User: The target is the DUF3293 domain-containing protein from Thermithiobacillus, and the binder is a 63-residue minibinder.
Target sequence: MPELSPELLSAYFQSRYAVQCAEGPACFRIGDEILPPCLRRPFALITAWNPRSQPLDREANDARQRLLLEQLAARGWSHLPARGEGRDGWREESAAVFGLRLDEALELARVFGQHAIVWGDGARAWLYLSSGERVEQGTCSESGQ
Starting binder sequence: GFVPVESRRAYVRLRKRGLQVLEEKGGPPTPEEIRRVNDMAQDLLGRYPEAEARAILERILSQ

Computed backbone of the complex, before any changes:
Amino acid sequence: MPELSPELLSAYFQSRYAVQCAEGPACFRIGDEILPPCLRRPFALITAWNPRSQPLDREANDARQRLLLEQLAARGWSHLPARGEGRDGWREESAAVFGLRLDEALELARVFGQHAIVWGDGARAWLYLSSGERVEQGTCSESGQ
Amino acid sequence: GFVPVESRRAYVRLRKRGLQVLEEKGGPPTPEEIRRVNDMAQDLLGRYPEAEARAILERILSQ
């Protein structure tokens, strides 16, 4: 399985995420200790865009996102529209998904070729690799870069 | 998911060039024009190598 490069991991941690909650856009970054009220419950932020970190055009990405939403509906998982935006302005549409367990979210990510997801545990938002490993921002060892 | 840094750097170069083309035509672009250029640059890099995407972007915005 390809692993995420340090640069790609950094892109996730530097990104801002927005979820269209009933009371308006709810914004956060991975690692925030205080989440917007509508996100203070378990959720996964999942996209179907750019599978395996390969850019697709807008039409292809939107078609994949529709397939993801169909899977959510088939499983009865509620969701809200969401988006991630890098510091450079790069944007990806996504979904904030509720009512699923972490293992279900990771399986869904693998189905859609995603290397990582954002998982909110009700208190904080975490980056999880599709393998199940949680990635800590700022964790460093002498040889682990 | 997010894409490699090389693709992100190409995107930054394209959006800067697109905004420059608009500014040369009609002065500082509006927020809506900036968003359009950014979206176009991202879309084109999903279809074409950087050099080709740049040429297409320039042609469209110069019209």
What happens with the first mutant, R15F plus D43S?

Advisor: Structures and binding effects here are all computed estimates, and only experiments could confirm them.

This pair brings a large predicted loss, so the start remains the running best. In the start, R15 on binder helix 1 uses its side chain to hydrogen-bond the backbone of target D88, and D43 on helix 2 does the same with the backbone of target R58, despite sitting near the like-charged target D57. The mutant has no reliable modelled placement, so its new contacts can't be read. One likely factor is that F15 has no side-chain group to replace the arginine's hydrogen bond. The share due to D43S is unknown.

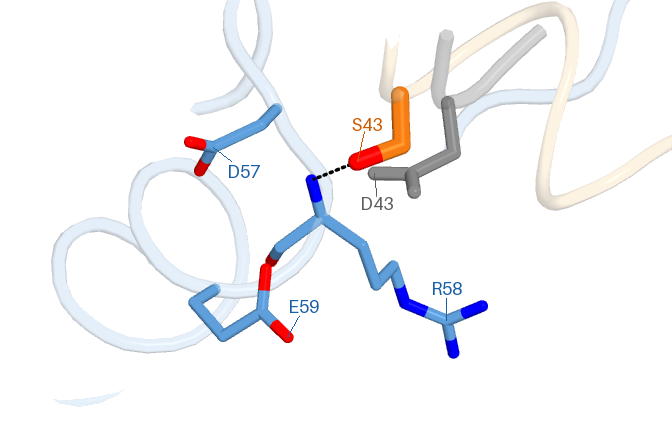
D43S beside target D57, R58 and E59, with the old side chain gray, the new one orange and the target blue. Each close-up shows one of several predicted models, with close polar atoms joined by dashes; the text goes by what most predictions agree on, which may be fewer bonds.

User: Next, F2V, Y11Q and D43Y, made together on the starting design. How does that mutant do?

Advisor: It is predicted to weaken binding severely, and none of the three is kept. F2, in the binder's N-terminal loop, packs on target L8, A11 and Y12, while its backbone bonds to target S53. Y11, on helix 1, lies against target G89 and W90 and hydrogen-bonds the backbone of G89 through its side chain. The model can't place this mutant dependably either. Glutamine lacks the aromatic ring that Y11 sets against W90, which may contribute, but three mutations changed at once.

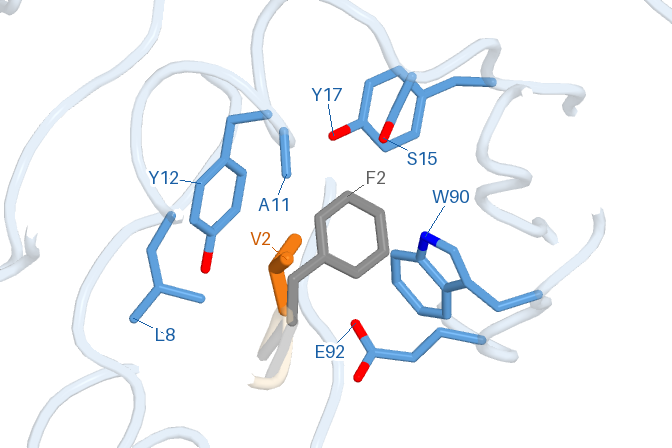
F2V near target L8, A11, Y12, S15, Y17, W90 and E92.

User: What about Y11P with L45M?

Advisor: The complex is predicted to be strongly destabilized, and the running best doesn't change. L45, on helix 2, only grazes target P55 in the start, so Y11P is the likelier culprit, though the pair isn't separated. Proline removes the tyrosine's ring and hydroxyl, and it also tends to break helices, which is probably costly within helix 1. With no trustworthy pose, the damage can't be seen directly.

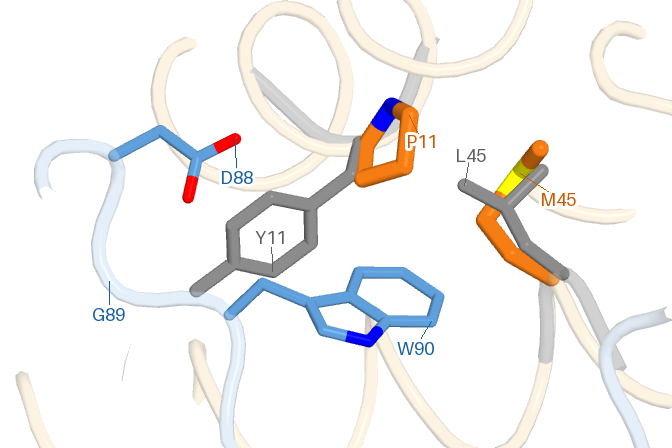
Y11P and L45M near target D88, G89 and W90, with the mutant laid onto the earlier design's pose.

User: Now V3R and R15K, again on the starting design?

Advisor: Another large predicted loss, so both are dropped. V3 sits in the N-terminal loop, packed among target N50, S53, P55 and W90. Arginine puts a long, charged side chain where a small, greasy one had fitted, a plausible reason for the drop. K15 keeps the positive charge of R15, but this mutant's placement is too uncertain to show whether it still reaches D88.

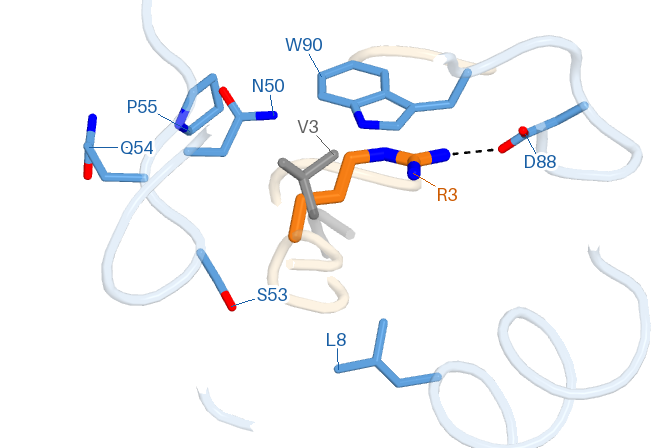
V3R near target L8, N50, S53, Q54, P55, D88 and W90.

User: And R8N, R15K and L45I together?

Advisor: This one comes out about level with the running best, so it isn't carried forward. R8, on helix 1, forms a salt bridge with target D88 and packs on target W90; N8 makes only slight contact with D88. K15 retains the hydrogen bond to the D88 backbone, and I45 now packs on W90. V3 loses its contact with target N50. The new W90 contact may offset the lost salt bridge. Since K15 is tolerated here, V3R looks the likelier problem in the previous mutant.

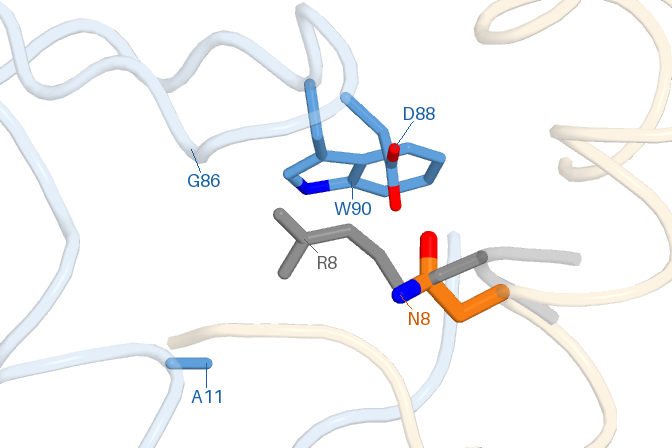
R8N near target A11, G86, D88 and W90.

User: How does F2Y fare, combined with D39E and Q42E?

Advisor: Badly: the modelled interaction gets much weaker, and the starting design stays in front. Q42, on helix 2, packs on target W90 and hydrogen-bonds the backbone of target R91 through its side chain. D39, on the same helix, hardly meets R91. F2Y keeps the ring but adds a polar hydroxyl beside the greasy L8 and A11 of the target, which may not suit that spot. Without a dependable pose, that can't be told apart from the effect of Q42E.

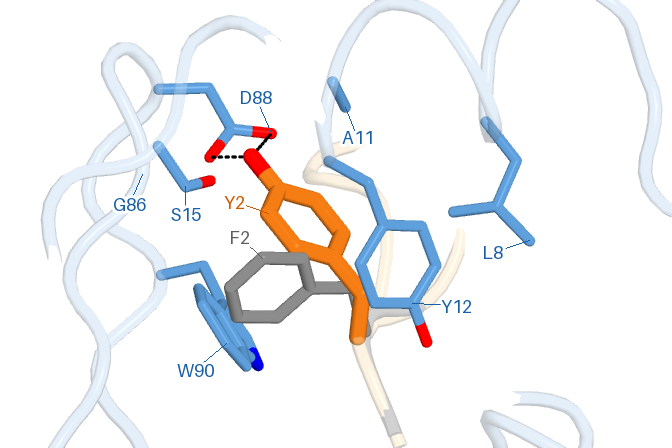
F2Y near target L8, A11, Y12, S15, G86, D88 and W90.

User: Take V5Y, R15K and G46V next. Does the mutant hold up?

Advisor: No, it shows a large predicted loss, and nothing is kept. V5, at the start of helix 1, packs on target E7. G46, on helix 2, lies close to target P55, L56 and D57 with little real contact. R15K was tolerated in an earlier combination, so suspicion falls on the other two. Both add bulk near the target, which could cause crowding, but the model gives no firm placement to confirm it.

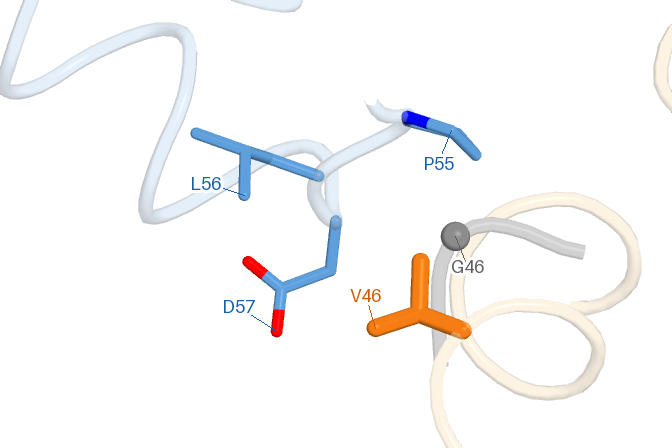
G46V near target P55, L56 and D57.

User: Then F2M with Q42E?

Advisor: This mutant is predicted to weaken binding by a wide margin, leaving the running best in place. M2 is still greasy, so polarity doesn't explain a failure at that position. Q42E replaces a neutral side chain that contacts W90 and the R91 backbone with a negative one. It now appears in two poor mutants, but always beside a change at F2, and neither pose is reliable. The contacts don't show which mutation matters more.

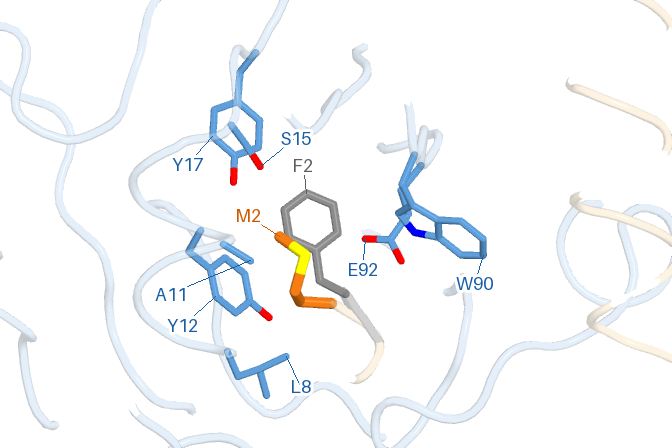
F2M near target L8, A11, Y12, S15, Y17, W90 and E92.

User: What does F2Y do when paired with Y11E?

Advisor: The complex is again strongly destabilized in the prediction, and the start is retained. Y11E removes a ring from target W90 and brings a negative charge close to target D88, so repulsion is a reasonable guess. F2Y has also now failed in two combinations. The placement is uncertain, and the two effects remain tangled.

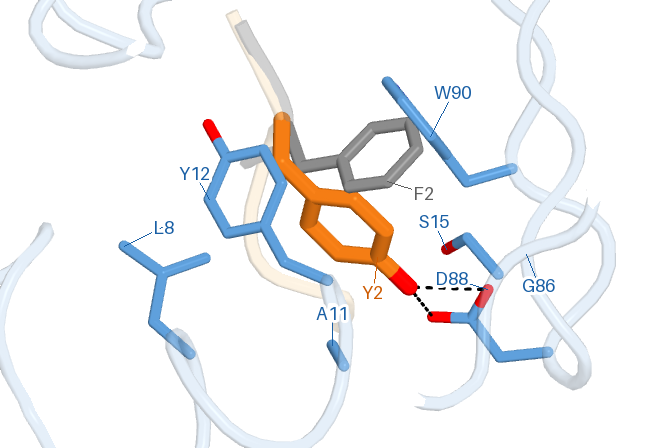
F2Y, from the mutant that also carries Y11E, near target L8, A11, Y12, S15, G86, D88 and W90.

User: And F2L with R35E?

Advisor: A plain predicted gain, so L2 and E35 both enter the running best. L2 still packs on target A11 and Y12, and its backbone now bonds to target Y12 and E92 as well as S53. On helix 2, R35 had sat near the like-charged target R91; E35 forms a salt bridge with it. Swapping repulsion for attraction probably helps, but the gain belongs to the pair, because neither mutation is tested alone.

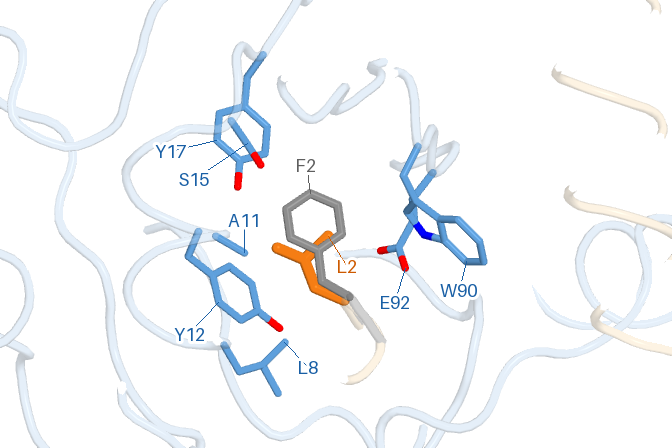
F2L near target L8, A11, Y12, S15, Y17, W90 and E92.

User: On that new running best, what do P4N and T30S do?

Advisor: They are predicted to strengthen binding clearly, and both are carried forward. P4, in the N-terminal loop, merely packs on target S53. N4 pairs with S53 backbone to backbone, and its side chain also hydrogen-bonds the S53 backbone, something proline's side chain can't do. T30, in a loop, has no steady target contact before or after the change, so P4N is the likelier source, though not a proven one. Elsewhere, Y11 shifts its hydrogen bond from the backbone of G89 to that of D88, S7 gains packing on P55, and G1 loses a backbone bond to N50.

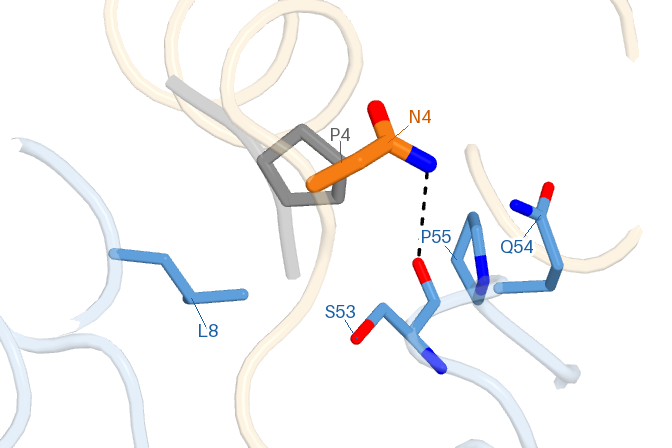
P4N near target L8, S53, Q54 and P55.

User: Now N4Y, E6S and R47K, from the updated running best?

Advisor: The modelled interaction gets far weaker, so N4, E6 and R47 stay. This time the pose is readable. Y4 keeps the backbone pairing with S53 and packs on target S53 and Q54, but the side-chain hydrogen bond is gone, which may be part of the cost. On helix 2, R47 packs on target D57 and forms a salt bridge with it; K47 keeps only the packing. E6 on helix 1 touches nothing steadily in either form. The three effects can't be separated.

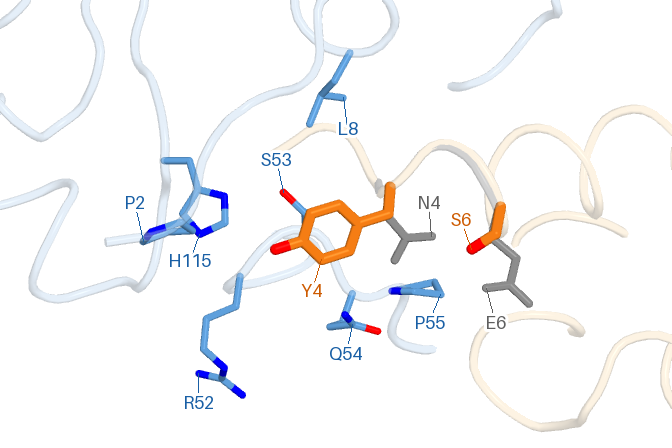
N4Y and E6S near target P2, L8, R52, S53, Q54, P55 and H115.

User: How about V3K, D43E and R47M?

Advisor: That is a large predicted loss, and the running best is unchanged. V3K repeats the pattern of V3R, with a long charged side chain replacing a compact greasy one, and that mismatch may well hurt. D43E keeps the charge but lengthens the side chain that bonds to the R58 backbone, while R47M gives up the positive charge facing D57. No dependable pose emerges, so blame can't be divided.

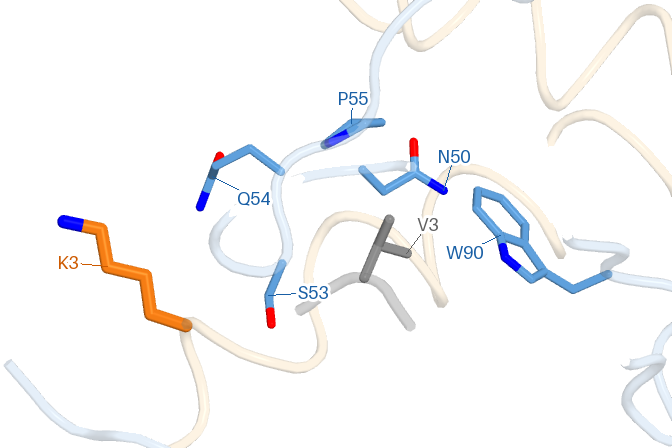
V3K near target N50, S53, Q54, P55 and W90, with the mutant laid onto the earlier design's pose.

User: What if the same loop takes L2I and V3A?

Advisor: The pair is predicted to destabilize the complex heavily, so L2 and V3 remain. I2 still packs on target L8, A11 and Y12, though its backbone loses the bond to Y12. A3 is left with W90 alone, without the contacts to N50, S53 and P55. Alanine's smaller side chain probably fills the site less well, but L2I may share the cost.

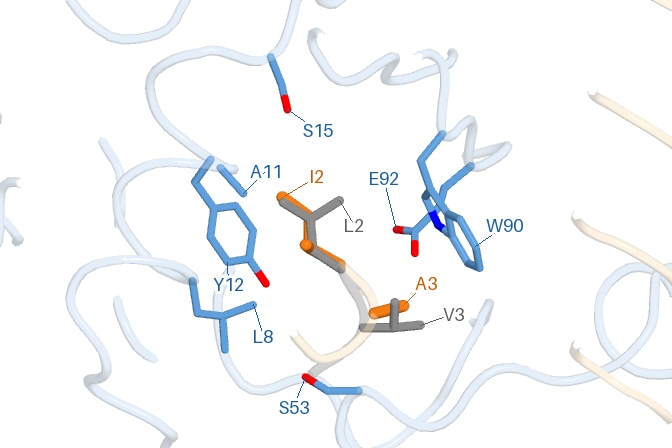
L2I and V3A near target L8, A11, Y12, S15, S53, W90 and E92.

User: And D39I with R47D?

Advisor: Binding is predicted to weaken greatly, and neither is adopted. D47 still packs on target D57, but it replaces a salt bridge with two negative charges side by side, so repulsion is the likely reason. I39 loses even the slight contact D39 had with R91. That seems a smaller matter, though the mutations weren't tested apart.

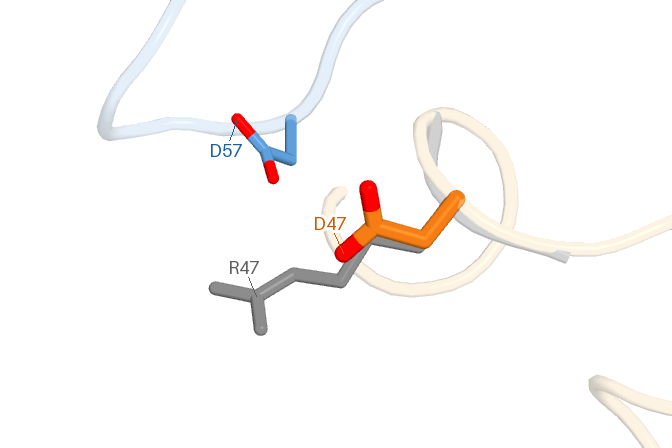
R47D beside target D57.

User: Next, E35S, Q42M and L45T?

Advisor: There is no meaningful predicted change, so the running best keeps E35, Q42 and L45. S35 loses all steady contact, including the salt bridge with R91. M42 gives up its hydrogen bond to the R91 backbone but packs on both W90 and R91, and T45 packs on P55. The added packing may compensate for the lost polar contacts. Neither the salt bridge nor that hydrogen bond therefore looks indispensable in this setting.

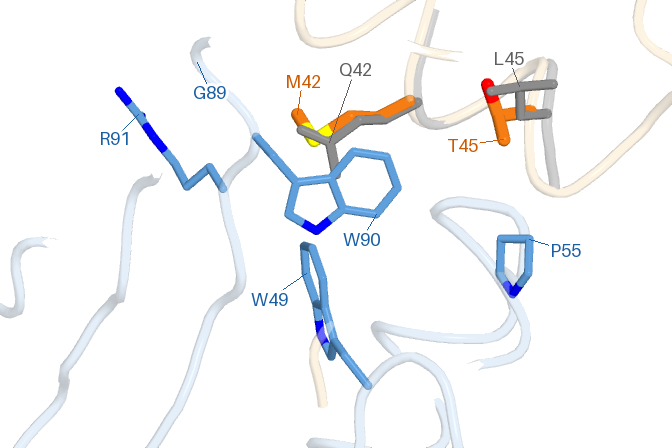
Q42M and L45T near target W49, P55, G89, W90 and R91.

User: What about V5D, R47K and I60E?

Advisor: This mutant shows a plain predicted gain and becomes the running best with all three mutations. D5 hydrogen-bonds target S5, which valine's side chain couldn't do, and that may help even though D5 sits near the like-charged E7. K47 still packs on D57, without the salt bridge. I60, on helix 3, has no steady target contact before or after. G1 gains a backbone bond to N50, while R8 loses its contacts with D88 and W90. The credit stays shared, but R47K is evidently tolerable here, so N4Y or E6S looks more suspect in the earlier mutant.

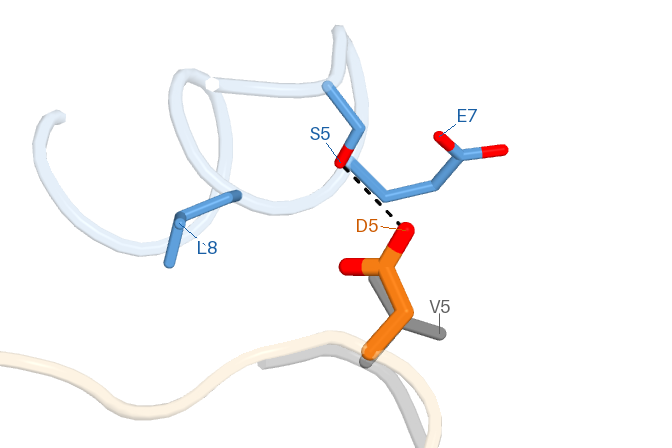
V5D near target S5, E7 and L8.

User: Which design is the overall best, then?

Advisor: It is this last one, carrying F2L, R35E, P4N, T30S, V5D, R47K and I60E, with a large predicted gain over the start.
Final binder sequence: GLVNDESRRAYVRLRKRGLQVLEEKGGPPSPEEIERVNDMAQDLLGKYPEAEARAILERELSQ

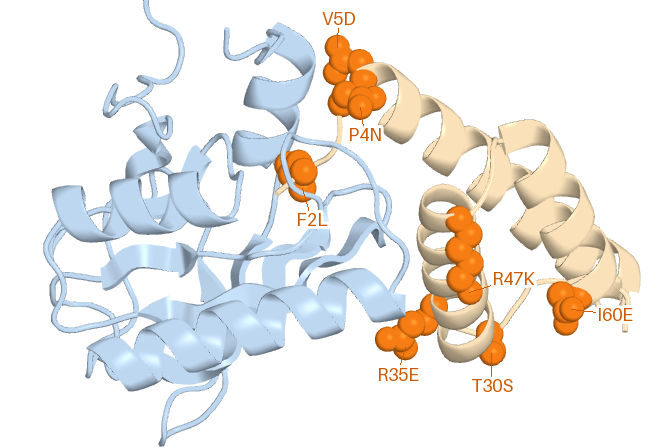
The whole final complex, with the target pale blue, the binder pale orange, and the side chains that differ from the start as orange spheres.

User: So what does this target want from a binder?

Advisor: The predictions favor an N-terminal loop that fits closely. Position 2 wants a greasy side chain against target A11 and Y12, and leucine does best; valine, methionine, tyrosine and isoleucine all appear only in poor combinations. Position 3 favors valine, compact and greasy, among N50, S53, P55 and W90. Lysine and arginine there accompany large losses, as does the smaller alanine. Position 4 suits asparagine, which bonds to the S53 backbone.

On helix 1, aspartate at position 5 can reach S5. Y11 is worth keeping for W90 and the nearby backbone, since every mutant that replaces it does badly. Position 15 wants a side chain that can hydrogen-bond the D88 backbone; arginine does so, and lysine can too.

On helix 2, position 35 is better without a positive charge facing R91: glutamate pairs with it, and serine is tolerated. Position 42 accepts glutamine or methionine against W90, while glutamate remains doubtful. D43 is best left alone, as all its replacements sit in failed combinations. Position 47 should be positive beside D57, as arginine or lysine, and a negative charge there is best avoided.

Most of these mutations were made together, so each lesson is a lead to test one mutation at a time, not a settled rule.